Target sequence: MGLYYDEMEVGQEWISPGRTVTDYDILAFATLTSDMNPIHVDHEYCKTTPFGAPIAHGFLIASLAAGFGARMGIAEGTIVANLGISWRFQNPVKAGDTIHLVMSVKEKRPSKSRPGEGIIIRTYDVKNQRGETCAIGEVAATFKCKPTD

Starting binder sequence: SDLDEVEERIEFLRSQLEEYGEEDLVFFFSLPVGGRTYNFMVIYEGGEDPEKVIKEVEDAFLSVL

Predicted starting complex, target first:
């Protein structure tokens, strides 16, 4: 069982293990989504870009972040409804970069629409091996309040 | 209520645009209405009029009620 609304505090933080992003990851995502923009898949084209190599799709990084978050288990059985998520994409990720998630509680408040639940806004900060933010998101969802006796 | 669900999501959108409205943003919203869930994606270009964007999104949410 994950954490109840009452068990999370503003400023609380979780840090995932690292995961190296590979050329395979980028190509698999490109084929899955049909986003074959040369900036992601064409190595010769990318020799002429400021990056010098293909970069990962922003949505690939966001998807990996969701996976890191899910593996932490803090929302298992206690998250009820997603309200929404925002994403901002900053430093590009190349094959060979290692990323991890720093997930934190930014805000908590009671839910107007869902008695017995509270709204938690979590920050998802995806960092590379140099400590730079590659993608940063905010996830708003409701969590069960802890049962009373 | 369905209107409270809309309001909570609009409050989230507004807070994000107040804080990050000069940045490009992508939003995903899940809105439950009568046992269905409607999913919305919002693409926001930094510097757009936030009140115009909020009105457009609110109108879209209300359209499925």
């Amino acid at each position: 069982m994950g954490l109840y609304y009452d068990e999370m505090e503003v400023g609380q933080e979780w840090i995932s293990p690292g995961r190296t992003v590979t050329d395979y990851d980028i190509l698999a995502f490109a084929t899955l989504t049909s986003d074959m923009n040369p900036i992601h898949v064409d190595h010769e084209y990318c020799k002429t870009t400021p990056f010098g190599a293909p970069i990962a799709h922003g949505f690939l990084i966001a998807s990996l972040a969701a996976g890191f978050g899910a593996r932490m288990g803090i929302a298992e059985g206690t998250i009820v409804a997603n309200l929404g998520i925002s994403w901002r994409f900053q430093n590009p990720v190349k094959a060979g970069d290692t990323i991890h998630l720093v997930m934190s509680v930014k805000e908590k408040r009671p839910s107007k629409s869902r008695p017995g639940e509270g709204i938690i806004i979590r920050t998802y900060d995806v960092k590379n091996q140099r400590g730079e933010t590659c993608a940063i998101g905010e996830v708003a969802a409701t969590f069960k309040c802890k049962p009373t006796d | 209520s369905d209107l409270d669900e809309v309001e909570e999501r609009i409050e989230f959108l507004r807070s994000q645009l107040e804080e990050y409205g000069e940045e490009d943003l992508v939003f995903f919203f899940s809105l439950p209405v009568g046992g269905r869930t409607y999913n919305f994606m919002v693409i926001y270009e930094g510097g757009e009029d936030p009140e115009k964007v909020i009105k457009e999104v609110e109108d879209a949410f209300l359209s499925v009620l």

The target was a MaoC domain protein dehydratase from Sphingomonadaceae. The site centered on its strand from Asn82 to Arg88, with Phe59, the hydrophobic Ile119, Ile121 and Ala140, the charged Lys106 and Glu138, and a loop bearing Lys112, Ser113 and Arg114. The 65-residue minibinder paired its first strand with that target strand and laid its first helix alongside.

Every structure and binding effect described here came from computation, not experiment. Each step mutated the parent sequence, meaning the best design so far, and was judged against it.

## Step 1: F12M

The binder's Phe12, on the first helix, rested against the target's Ile85, Ile121 and Ala140. The F12M variant was predicted to bind far less strongly than the parent sequence, and it had no reliable docked position. Methionine is also hydrophobic, but a flexible chain probably could not cover this patch as a flat ring did.

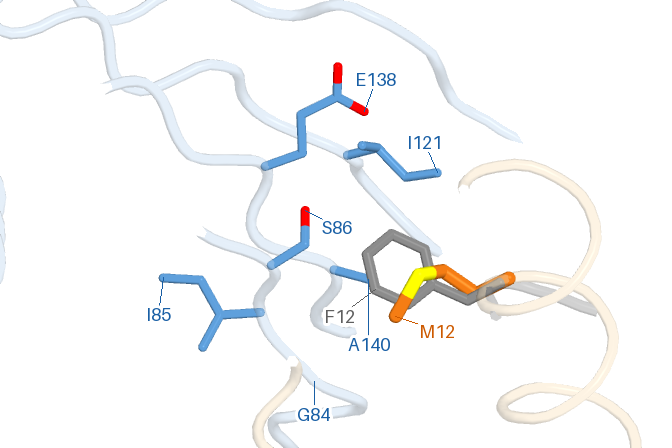
F12M overlaid on the parent's pose near the target's Ile85, Ile121 and Ala140, with the old side chain gray, the new one orange and target residues blue. Here and below, any dashes link polar atoms that lie close in one sampled model; the text goes by what most predictions agree on, which may be fewer bonds.

## Step 2: E7D+R9W

On the same helix, Glu7 formed a salt bridge with the target's Lys112, while Arg9 hydrogen-bonded to the backbone of Asn82 and lay against Leu83. Carrying E7D+R9W, the modelled complex appeared far less stable, and its arrangement was uncertain. Aspartate has less reach and tryptophan lacks arginine's flexible polar tip, so either could have been responsible.

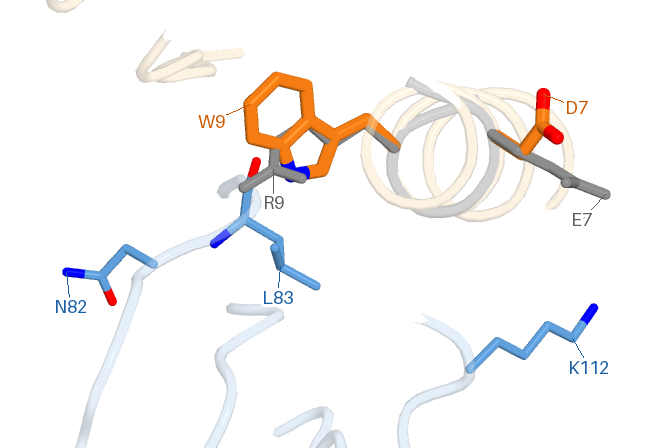
E7D+R9W beside the target's Asn82, Leu83 and Lys112.

## Step 3: E8Q+F27N

The binder's Glu8 hydrogen-bonded to the target's Ser111, Ser113 and loop backbone, and touched Ile119. Phe27, on the binder's strand, covered the target's Ser86. For E8Q+F27N, the computed verdict was strongly unfavorable, with no dependable binding geometry. The variant had given up both a negative charge and an aromatic ring, and their effects could not be separated.

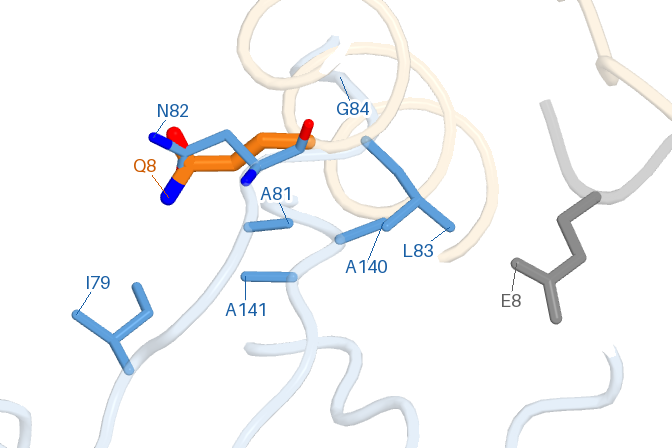
E8Q overlaid on the parent's pose, with the target's Asn82, Leu83, Gly84 and Ala140.

## Step 4: F27Y

Here Phe27, the ring against the target's Ser86, changed alone. F27Y yielded a binder predicted to grip far less firmly, and it could not be placed with confidence. The contacts did not explain such a cost for an added hydroxyl, though the position may tolerate polar groups poorly.

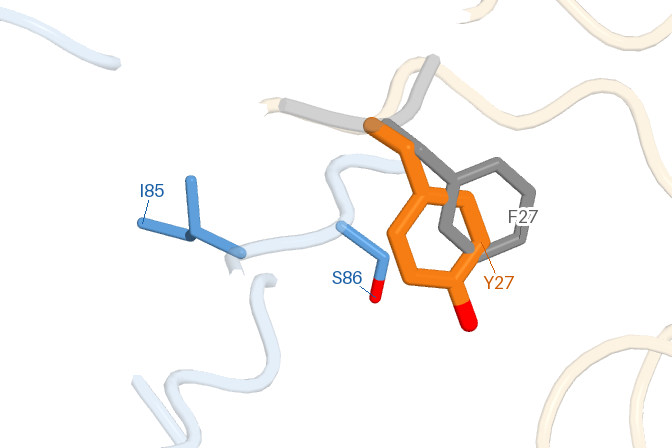
F27Y next to the target's Ile85 and Ser86.

## Step 5: E8R+R9N

The binder's Glu8 engaged the target's Ser111–Ser113 loop, and Arg9 reached the backbone of Asn82. According to the prediction, E8R+R9N made the binder much worse at holding the target, leaving no trustworthy pose. Arg8 may have been repelled by the target's Lys112 and Arg114, and Asn9 may have been too short to replace arginine.

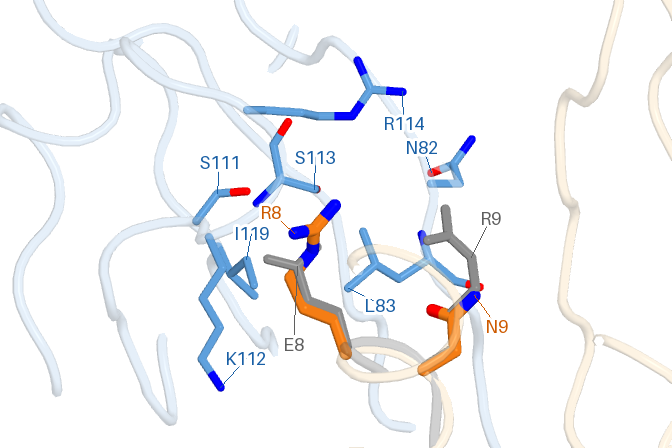
E8R+R9N overlaid on the parent's pose, near the target's Asn82, Leu83 and Ser111–Arg114 loop.

## Step 6: E7R

The binder's Glu7 paired with the target's Lys112. In the model, the E7R variant seemed to bind less strongly than the parent sequence, and its placement was unreliable. Reversing the charge presumably turned attraction to the lysine into repulsion.

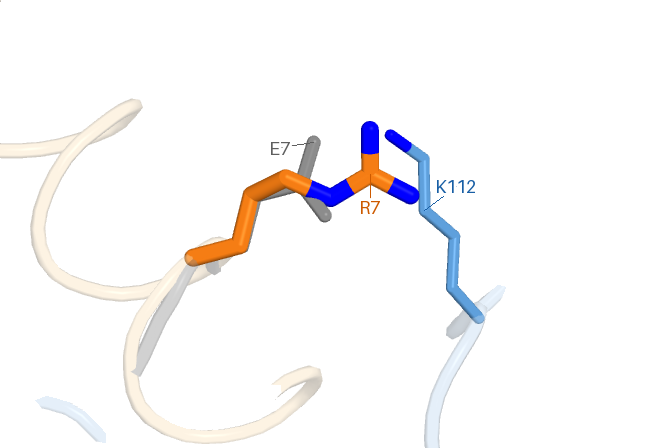
E7R overlaid on the parent's pose beside the target's Lys112.

## Step 7: E5D+Y20H

The binder's Glu5 touched and hydrogen-bonded to the target's Ser113 and formed a salt bridge with Arg114. Further along the helix, Tyr20 leaned on the target's Arg88 and Glu138 and hydrogen-bonded to Lys106 and Glu138.

With E5D+Y20H, the predicted complex was about as stable as before, so the parent sequence stayed. Asp5 kept the hydrogen bond and salt bridge. His20 lost Lys106 but lay against Arg88 and hydrogen-bonded to it and to Glu138. An acid and a polar ring apparently still served at these positions.

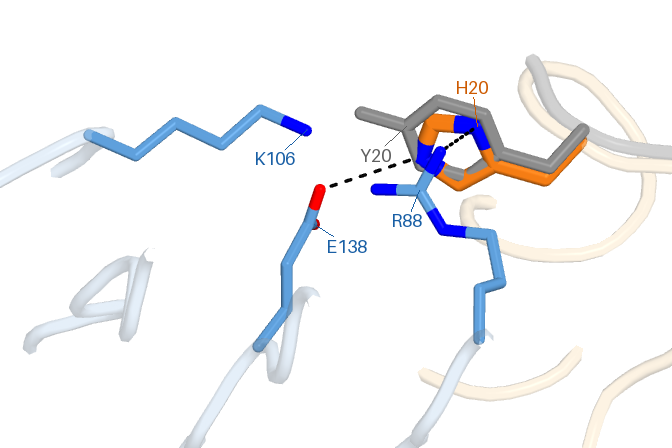
Y20H among the target's Arg88, Lys106 and Glu138.

## Step 8: L25W+F28T

On the binder's strand, Leu25 touched the target's Arg88. Phe28 sat against the target's Phe59 and Ile85 and shared a backbone hydrogen bond with Ile85. The modelled verdict on L25W+F28T was sharply unfavorable, and no convincing complex emerged. Tryptophan may have crowded Arg88, or threonine may have left hydrophobic surface uncovered.

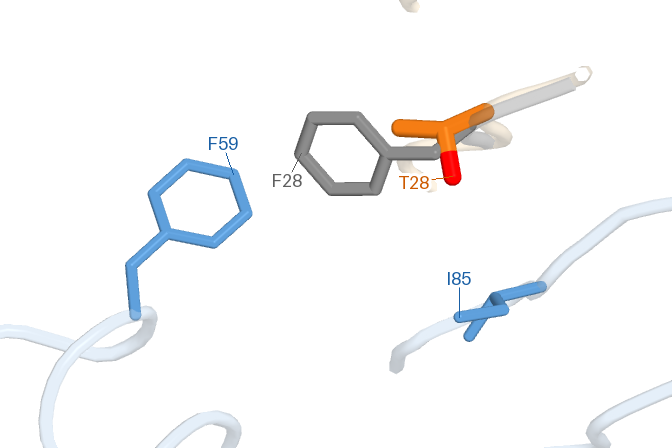
F28T facing the target's Phe59 and Ile85.

## Step 9: R9E+F28Y

The binder's Arg9 bonded to the backbone of the target's Asn82, and Phe28 met Phe59 and Ile85. R9E+F28Y gave a far looser predicted grip and an uncertain pose. Glutamate cannot donate a hydrogen bond as arginine does, and tyrosine brings a hydroxyl toward nonpolar neighbors. Either might have accounted for the loss.

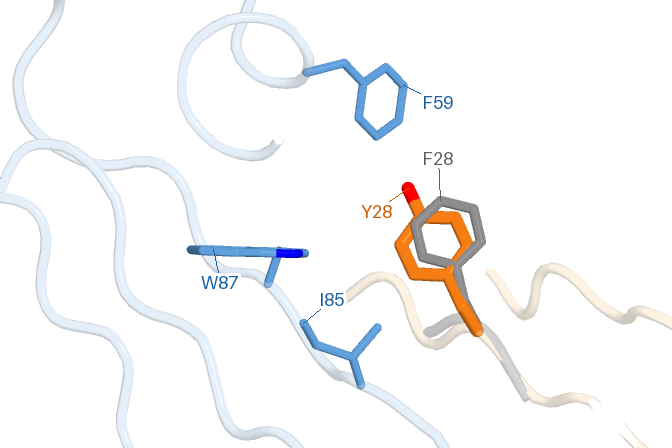
F28Y overlaid on the parent's pose, with the target's Phe59, Ile85 and Trp87.

## Step 10: E8K

Glu8, the binder's hydrogen-bond partner for the target's Ser111–Ser113 loop, now changed alone. The prediction was that E8K made the binder far worse at holding the target, with no clear docking position. Lysine cannot accept those hydrogen bonds, and its positive charge probably suited this basic loop badly.

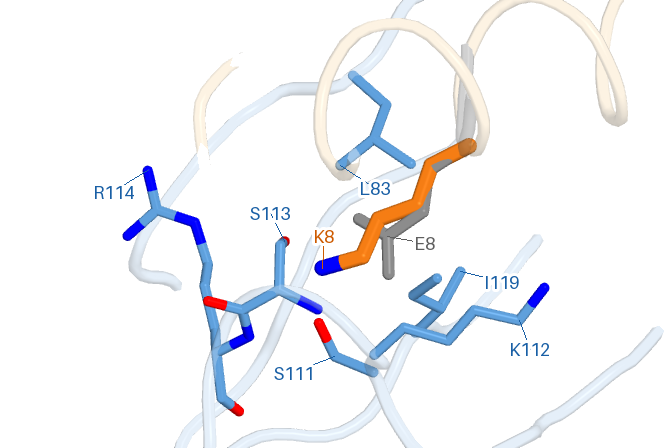
E8K overlaid on the parent's pose near the target's Leu83, Ile119 and Ser111–Arg114 loop.

## Step 11: E51D

Glu51, on the binder's second helix, had no lasting contact with the target. The E51D variant was predicted to bind more strongly and became the parent sequence. Asp51 also stayed clear of the target, so the contacts offered no explanation.

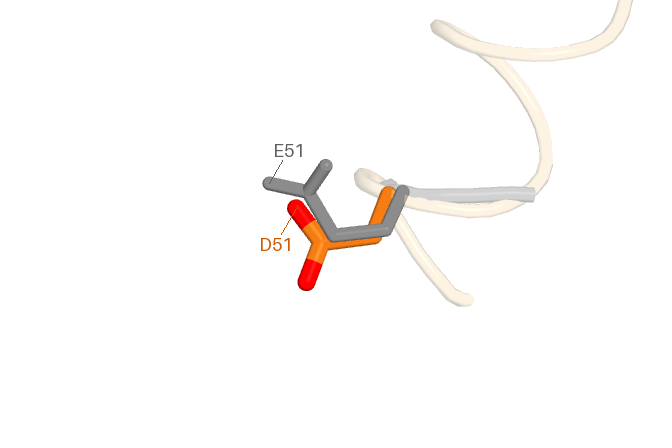
E51D, with no target residue close enough to be drawn.

## Step 12: E8V+S30P

The binder's Glu8 still bonded to the target's loop and touched Ile119, while Ser30, on the binder's strand, made a backbone hydrogen bond with the target's Leu83. Carrying E8V+S30P, the computed complex appeared more stable, and both mutations joined E51D in the parent sequence.

Val8 gave up the loop bonds and settled against Leu83. Pro30, which has no backbone NH, lost the strand bond and rested on the target's Asn82. Elsewhere in the binder, Arg9 gained a hydrogen bond to the Leu83 backbone and Phe29 met the target's Gly84, while Glu5 let go of Ser113. A closer fit along the target strand seemingly outweighed the lost bonds, though neither mutation was tested alone.

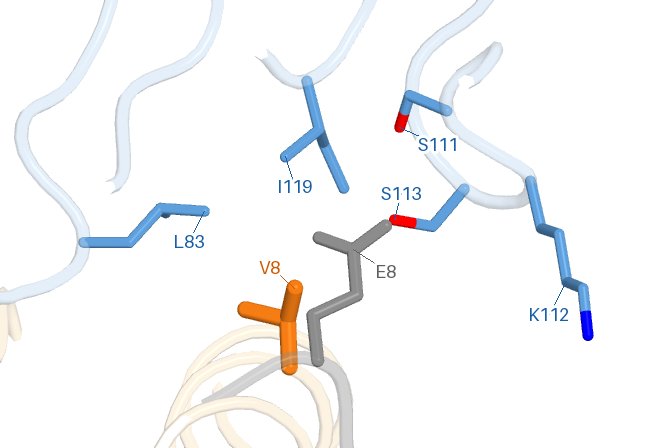
E8V among the target's Leu83, Ser111, Lys112, Ser113 and Ile119.

## Step 13: E19A+D24S

The binder's Glu19 formed a salt bridge with the target's Lys106 but also lay near the like-charged Glu138. Asp24, in a binder loop, only grazed the target's Trp87 and Arg88. For E19A+D24S, the predicted verdict was neutral, and the pair was not kept. Ala19 made no steady contact and Ser24 remained peripheral. Losing an attraction and a repulsion together may have cancelled out.

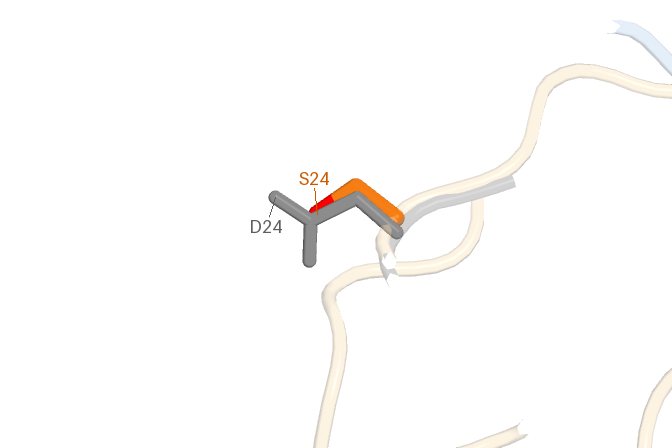
D24S, with no target residue near enough to be shown.

## Step 14: F12S

In this parent sequence, Phe12 covered the target's Gly84, Ile85, Ile121, Glu138 and Ala140. F12S yielded a binder expected to grip far less firmly, with no credible pose. Small, polar serine likely left the patch unfilled, which together with F12M pointed to a need for the ring.

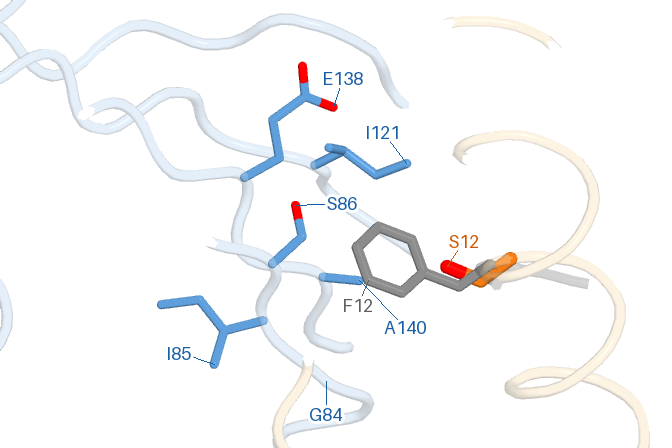
F12S overlaid on the parent's pose, facing the target's Gly84, Ile85, Ile121, Glu138 and Ala140.

## Step 15: D24N+L25I

The binder's Asp24 lay at the fringe of the target's Trp87 and Arg88, and Leu25 rested on Arg88. According to the model, D24N+L25I made the binder better at holding the target, and both mutations were carried forward. Asn24 stayed marginal, while Ile25 touched Ser86 as well as Arg88. That wider contact and isoleucine's preference for strands may have helped, but a contribution from Asn24 could not be excluded.

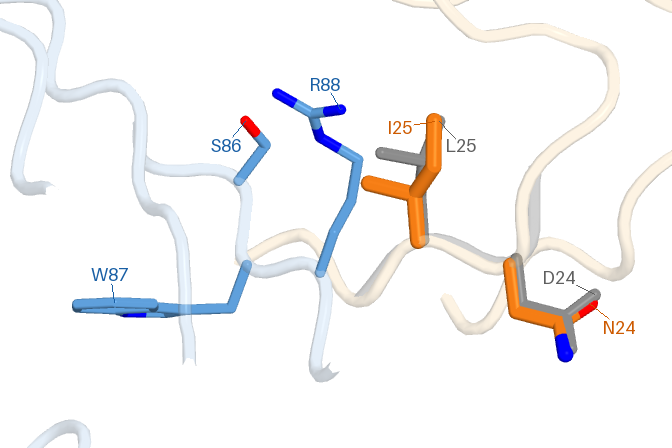
D24N+L25I alongside the target's Ser86, Trp87 and Arg88.

## Step 16: V8E+Y20N

The binder's Val8 lay against the target's Leu83, and Tyr20 linked Arg88, Lys106 and Glu138. The V8E+Y20N variant seemed, in the prediction, to bind less strongly and was dropped. Glu8 recovered its loop hydrogen bonds, and the binder's Glu23 gained one to the target's Gln90. Asn20, however, touched and bonded only to Arg88. Losing the ring's reach, valine's packing or both evidently cost more than the added bonds supplied.

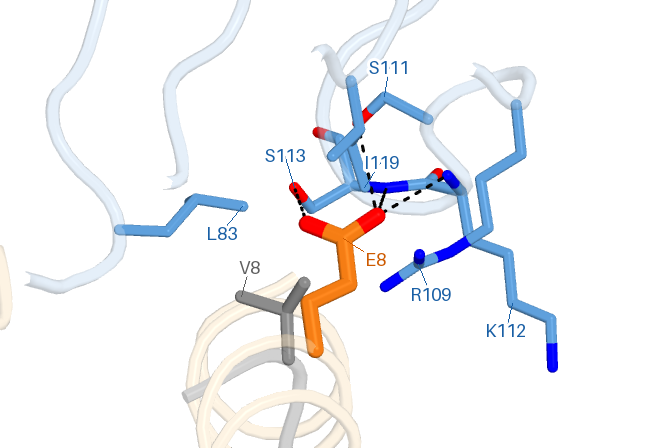
V8E near the target's Leu83, Arg109, Ile119 and Ser111–Ser113 loop.

## Step 17: E19Y+N24Y

The binder's Glu19 sat between the target's Lys106 and Glu138, and Asn24 brushed Trp87 and Arg88. With E19Y+N24Y, the modelled complex appeared much less stable than that of the parent sequence. Tyr19 found no steady partner and Tyr24 hardly reached the target. Because the same salt bridge had been lost without apparent cost in step 13, the contacts did not account for the drop.

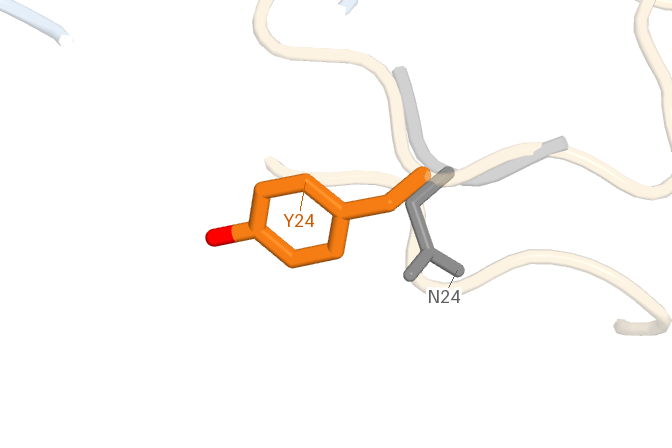
N24Y, with no target residue within drawing range.

## The resulting design

The best design came from step 15 and carried E8V+D24N+L25I+S30P+E51D. It was predicted to bind far better than the starting binder, through a confidently modelled interface.

Final binder sequence: SDLDEVEVRIEFLRSQLEEYGEENIVFFFPLPVGGRTYNFMVIYEGGEDPDKVIKEVEDAFLSVL

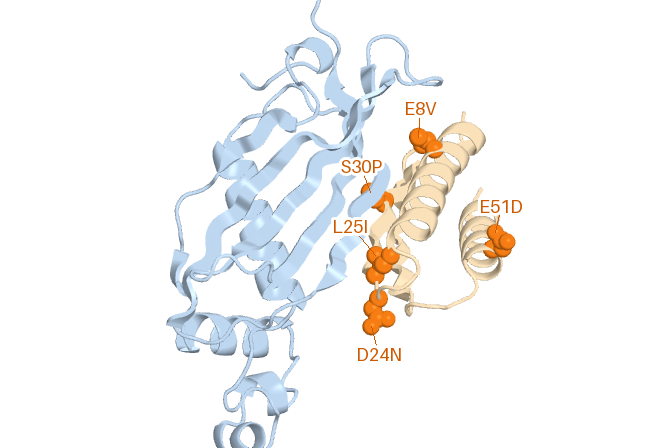
The whole final complex, with the target pale blue, the binder pale orange and side chains that differ from the start as orange spheres.

## What this target wanted

The predictions favored a binder strand paired with the target's, through backbone bonds from Val26 to Trp87 and from Phe28 to Ile85. They favored phenylalanine at binder position 12, over the target's Ile85, Ile121 and Ala140, and at 27, over Ser86. Even methionine at 12 or tyrosine at 27 was costly. The binder's Arg9 and Phe28 also looked worth keeping, although each was changed only alongside another mutation.

Compact nonpolar side chains were favored along the target strand: Val8 on Leu83 together with Pro30 on Asn82, and Ile25, accompanied by Asn24, on Ser86 and Arg88. Near the target's Glu138, the binder retained Gln16 and a hydrogen-bonding ring at position 20, where histidine also appeared acceptable.

Facing the target's Lys112 and Arg114, the favored design kept the acidic Glu5 and Glu11. The predictions argued against positive charge at binder positions 7 and 8, and against tyrosines at 19 and 24 together. They did not consistently reward extra hydrogen bonds, and they preferred Asp51 for reasons the interface did not reveal.